The target was the protein component of ribonuclease P from Planctomycetota, part of the enzyme that trims precursor tRNAs. Its binding site spanned helices, strands and loops, with many lysines and arginines around a stretch of nonpolar side chains.

Target sequence: MNSNRFPKSARLLKSDEFDRVFRRRCVVSDDLLVLHAERGLAEETRMGLVVSRKCGNAVVRNRWKRILREAFRLVRSELPQGLDLVIVPRRNGKPGAIPSLVAAQSSLSELVKRAAKKLASASK

The starting design, a 65-residue minibinder: DYEEREYLLRADGKAYVLEVERNKKTGKIKLWVSNFDDENGADNVEEEDVELTPELLEAIKKALA

In silico complex, binder last:
């Protein structure tokens, strides 16, 4: 089990936390992902996932979850810190399409940086 | 081409995620509603079927208004 490499402290788990992030309305997206962001309550950037039946069957969903968790684990030290994130895979017309790990890493890294800039601008 | 929006809904003492896609050309809407589980850690969205109660249906309508 590789869940120990994505510690519980870096996961966004509670419905109130997701609600707070969604209500911020800071949204960025690319072809792979929609990313919601809000200033976090903790020092570390935390990530939650919405991987629903919209994405496909259970096999496809589990692969999406594994890839996104691994991608986040690999890039998190280099991301802007202090954010709460919710990641939603995009449905792009090919049910069952799953990104490579490298594509997921690049997408997450780029989107978080864009979201951080949007949050900084709005605080002014 | 779709516009996408996500919501946290509350009904019947439970939380749900509503995902909405709006087709930019036709205005048609597709939506998905999923159970949300605060306690199970690894996933925030459950695979179980969602029962559409009157309270949940009203929450969905309000979100789409």
């Amino acid at each position: 089990m590789n869940s120990n490499r994505f510690p519980k402290s870096a996961r966004l788990l509670k419905s109130d936390e997701f609600d707070r992030v969604f209500r911020r309305r800071c949204v960025v997206s690319d072809d792979l992902l929609v990313l919601h962001a809000e200033r976090g309550l903790a020092e570390e950037t935390r990530m939650g996932l919405v991987v629903s039946r919209k994405c496909g069957n259970a096999v496809v969903r589990n692969r999406w979850k594994r890839i996104l968790r691994e991608a986040f684990r690999l890039v998190r030290s280099e991301l802007p810190q202090g954010l709460d994130l919710v990641i939603v895979p995009r449905r792009n017309g090919k049910p069952g399409a799953i990104p490579s790990l490298v594509a997921a890493q690049s997408s997450l890294s780029e989107l978080v940086k864009r979201a951080a800039k949007k949050l900084a601008s709005a605080s002014k | 081409d779709y516009e996408e929006r996500e919501y946290l809904l509350r009904a019947d003492g439970k939380a749900y995620v509503l995902e909405v896609e709006r087709n930019k050309k036709t205005g048609k809407i597709k939506l998905w509603v999923s159970n949300f589980d605060d306690e199970n850690g690894a996933d925030n969205v459950e695979e179980e079927d969602v029962e559409l109660t009157p309270e949940l249906l009203e929450a969905i309508k309000k979100a789409l208004a």

All structures and effects of sequence changes described here were computed, not measured. Each mutant was made from the best design so far, called the parent, and compared with it.

The first mutant changed E to K at position 4 and D to R at position 38, and predicted binding decreased. A salt bridge with the target's R90 became a meeting of like charges, and position 38 lost its hydrogen bonds to the target's S15. Either could have hurt, and the starting design remained the parent.

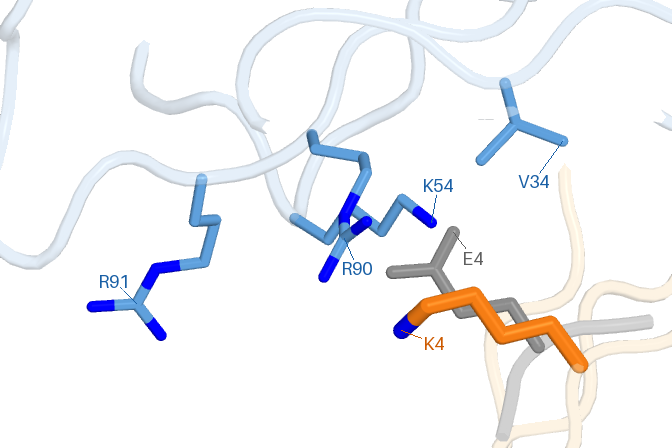
E to K at position 4 near the target's K54, R90 and R91, with the old side chain gray, the new one orange and target residues blue. These views use one predicted model apiece and draw its polar contacts as dashes; some don't hold up in repeat predictions, and the text doesn't count them.

Changing E to K at position 19 and F to M at position 36 gave binding that was judged far worse in the model. The binder's E19 had bonded to the target's S52 and K54, while its F36 lay against the target's L13, K14, S15 and F18. With one charge reversed and the ring gone, no reliable binding arrangement emerged.

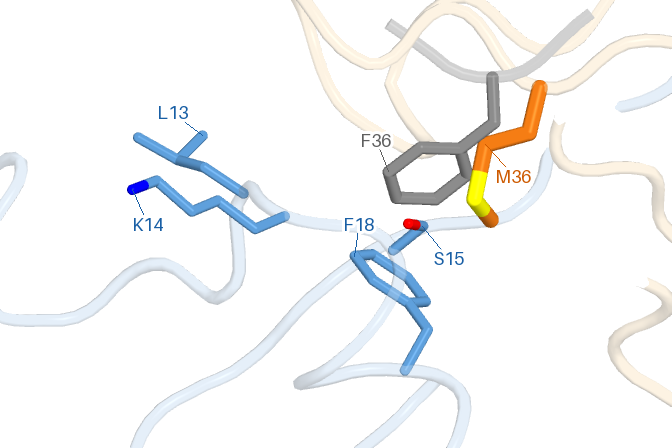
F to M at position 36, with the target's L13, K14, S15 and F18.

With S to V at position 34 and E to R at position 48, predicted recognition of the target was poorer than the parent's. Both positions had been marginal, and both gained contact, with the target's S52 and R53 respectively. Elsewhere, though, salt bridges to the target's K54 and K65 broke as other contacts formed, so the cost may have been indirect.

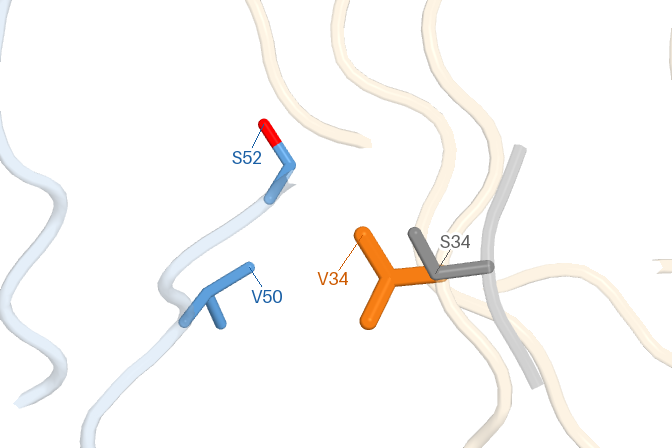
S to V at position 34, with the target's V50 and S52.

For D to E at position 38 and N to D at position 44, the computed change in binding was negligible. The longer acid kept the hydrogen bonds to the target's S15. The binder's D44 gave up the target's L12 and F18 for salt bridges with K65 and R69, but its neighbor D43 lost K65. This looked like a reshuffling of partners, and neither substitution was kept.

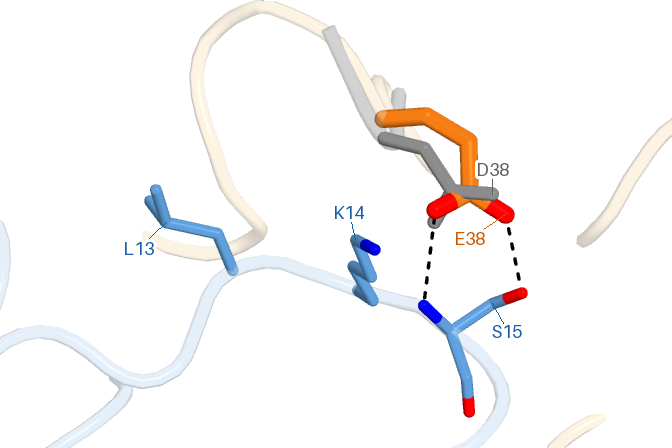
D to E at position 38, with the target's L13, K14 and S15.

The mutant with W to D at position 32 and D to Q at position 43 was judged a worse binder in the prediction. A ring resting on the target's K54 and R91 gave way to a salt bridge with R91. At position 43, salt bridges to the target's K65 and R69 dwindled to a hydrogen bond with R69. The two effects could not be separated.

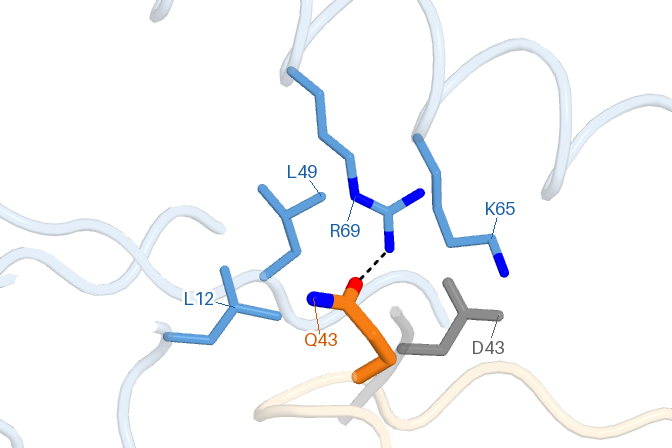
D to Q at position 43, with the target's L12, L49, K65 and R69.

After F to G at position 36 and E to K at position 47, modelled recognition was far poorer. Glycine left no side chain to cover the target's F18, and lysine put a positive charge where an acid had paired with the target's R61. The model could no longer place the binder with confidence.

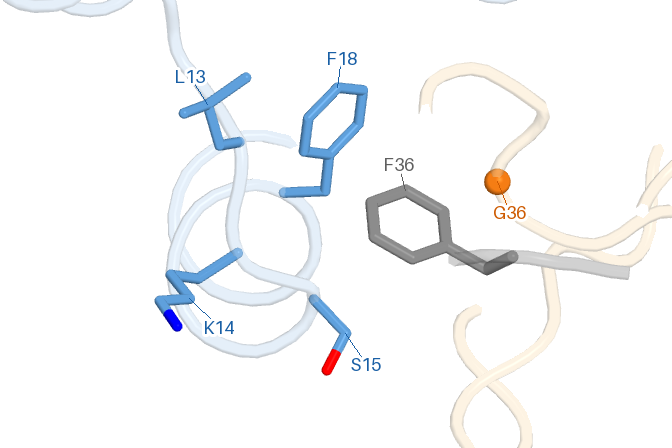
F to G at position 36, with the mutant laid onto the parent's pose beside the target's L13, K14, S15 and F18.

Substituting E to F at position 4 and L to I at position 8 increased predicted binding. The binder's F4 gave up the salt bridge but still touched the target's R90, and now also S29 and V34. Its I8 reached the target's F18 and F22, where leucine had met only S15 and D19. Better nonpolar packing plausibly outweighed the lost polar contacts, and this mutant became the parent.

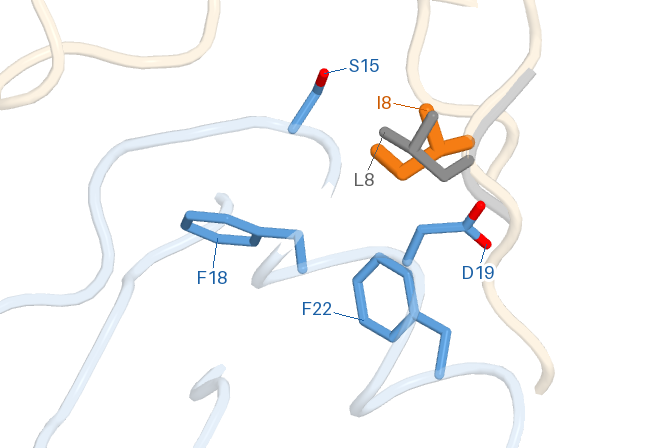
L to I at position 8, with the target's S15, F18, D19 and F22.

Next came E to K at position 6 and R to F at position 10, and computed binding was judged far worse. The binder's K6 still lay on the target's F22 and H36 but brought a positive charge near K54. Its F10 touched the target's S15 without arginine's hydrogen bond. Repulsion may have contributed, as may the packing that binder positions 17 and 19 lost on the target's V50.

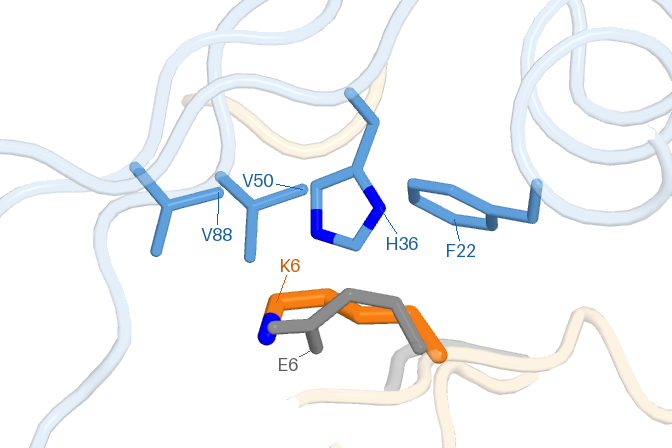
E to K at position 6, with the target's F22, H36, V50 and V88.

In the mutant with E to A at position 19 and F to D at position 36, predicted recognition fell far below the parent's. Alanine could not bond to the target's S52 or K54 as glutamate had, and aspartate was a poor chemical match for the target's F18. No dependable model of the complex resulted.

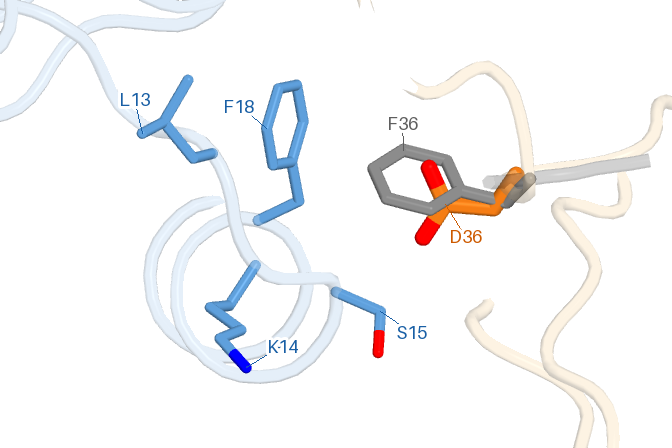
F to D at position 36, with the mutant laid onto the parent's pose beside the target's L13, K14, S15 and F18.

The predicted effect of E to N at position 6 and K to L at position 30 was an increase in binding. The binder's N6 preserved the contacts with the target's F22, H36 and R25, while L30 removed a positive charge beside the target's R91. The binder's E21 also regained its salt bridge to the target's K54. Relief of repulsion was a plausible reason, and both substitutions were carried forward.

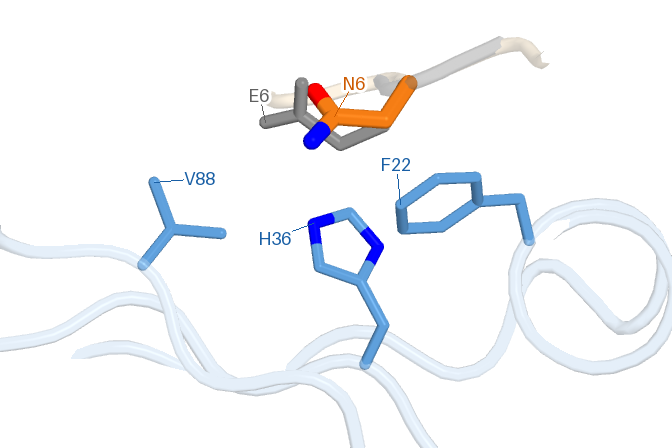
E to N at position 6, with the target's F22, H36 and V88.

With N to I at position 6 and D to Q at position 43, the modelled binding was rated far worse. A branched nonpolar residue replaced the small amide by the target's F22 and H36, and the acid facing the target's K65 and R69 was neutralized. The binder's placement became too uncertain to read new contacts from.

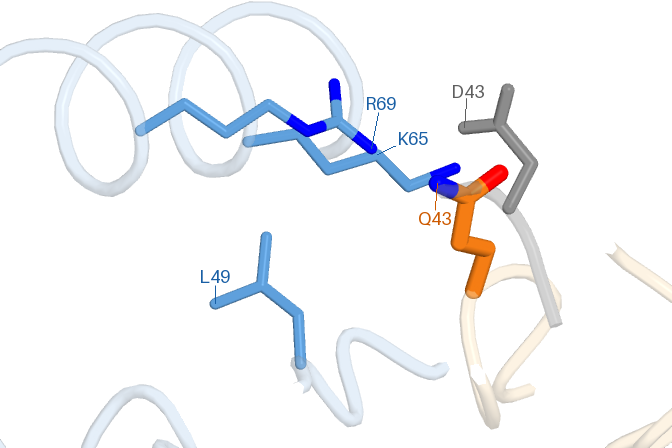
D to Q at position 43, with the mutant laid onto the parent's pose beside the target's L49, K65 and R69.

Changing L to I at position 30 and E to Y at position 47 left predicted recognition about equal to the parent's. Position 30 still only grazed the target's R91. Tyrosine lost the salt bridge to the target's R61 but lay against it and hydrogen bonded to V51 and K65, apparently a fair exchange. The parent stayed.

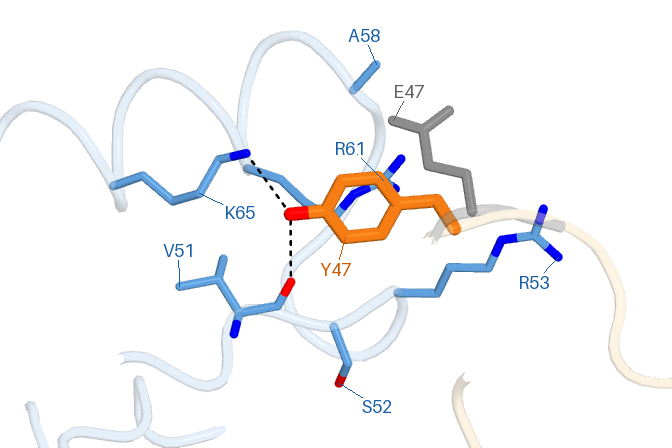
E to Y at position 47, with the target's V51, S52, R53, R61 and K65.

For I to N at position 8 and L to Q at position 30, the model gave a large decrease in binding. The binder's N8 kept its neighbors and even added a hydrogen bond to the target's S15, while Q30 made no lasting contact. Burying a polar amide against the target's F18 and F22 may have cost more than that bond returned.

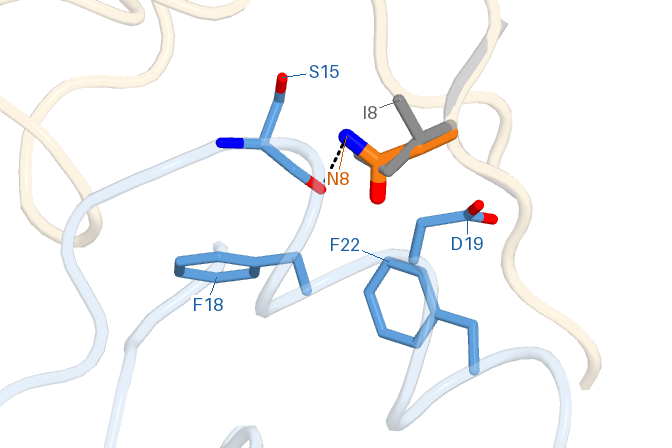
I to N at position 8, with the target's S15, F18, D19 and F22.

The mutant carrying W to E at position 32 and D to Y at position 43 was judged roughly equivalent in predicted binding. The binder's E32 only brushed the target, but Y43 traded its salt bridges for packing on the target's L13 and L49 and a backbone hydrogen bond to K65. That may have offset the losses, showing that neither original residue was indispensable. The parent was retained.

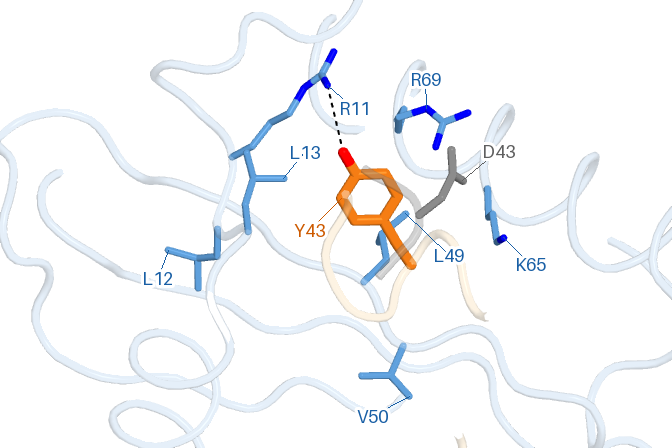
D to Y at position 43, with the parent laid onto the new pose near the target's L13, L49, K65 and R69.

With Y to H at position 7 and A to P at position 42, predicted recognition improved on the parent's. Histidine loosened the contact with the target's R25. Proline lost a hydrogen bond to the target's R69 but nestled against F6, R11 and M47, with a backbone hydrogen bond to L49. Its rigid ring may have helped seat the loop, though it was not tested alone. This mutant became the parent.

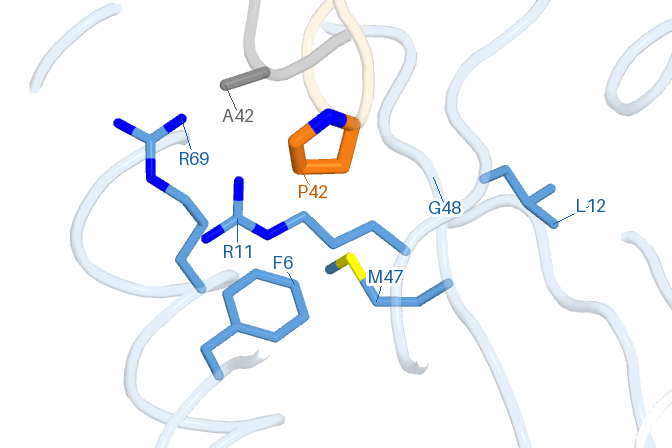
A to P at position 42, with the target's F6, R11, M47 and R69.

Substituting N to Q at position 6 and V to Y at position 45 brought a large decrease in predicted binding. The binder's Q6 kept the same partners, but Y45 lost valine's hold on the target's V50 and S52, and P42 came away from the target's F6 and R11. The bulky ring may have unseated the loop.

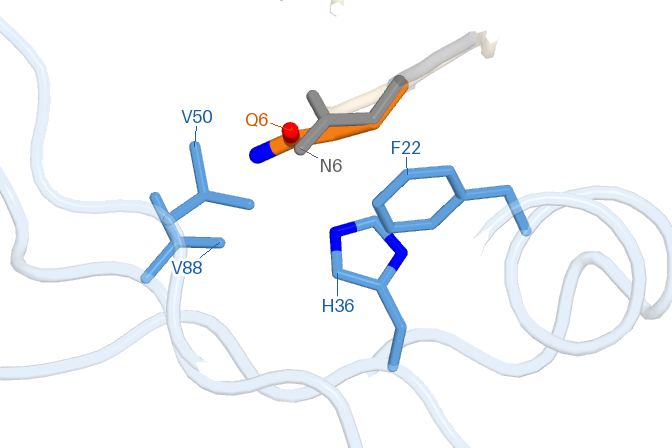
N to Q at position 6, with the target's F22, H36, V50 and V88.

The best design overall therefore carried F4, N6, H7, I8, L30 and P42. It had a confidently modelled interface and was predicted to bind far better than the start.

Final sequence: DYEFRNHILRADGKAYVLEVERNKKTGKILLWVSNFDDENGPDNVEEEDVELTPELLEAIKKALA

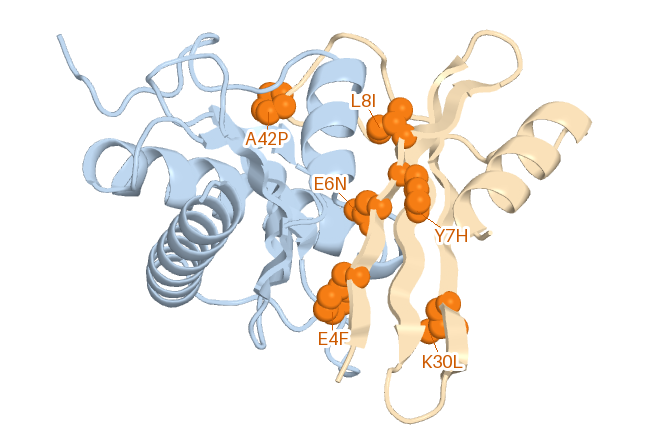
The final complex, with the target pale blue, the binder pale orange and side chains that differ from the start as orange spheres.

On this target, the predictions favored nonpolar packing supported by acids, although paired substitutions left individual credit uncertain. Along the binder's first strand, that meant an aromatic at position 4 by the target's V34 and R90, a small amide at 6, and a branched hydrophobe at 8 against the target's F18 and F22. In the binder's loop, they favored phenylalanine at 36 on the target's F18, proline at 42 by F6 and M47, and a compact valine at 45 on V50.

Acids suited binder positions 19, 43 and 47, facing the target's K54, R69 and R61 respectively, though tyrosine was tolerated at the latter two. A neutral residue suited position 30. The predictions argued against adding positive charge near the target's lysines and arginines, putting a polar residue at 8 or a bulky one at 45, and replacing the binder's E19 or F36.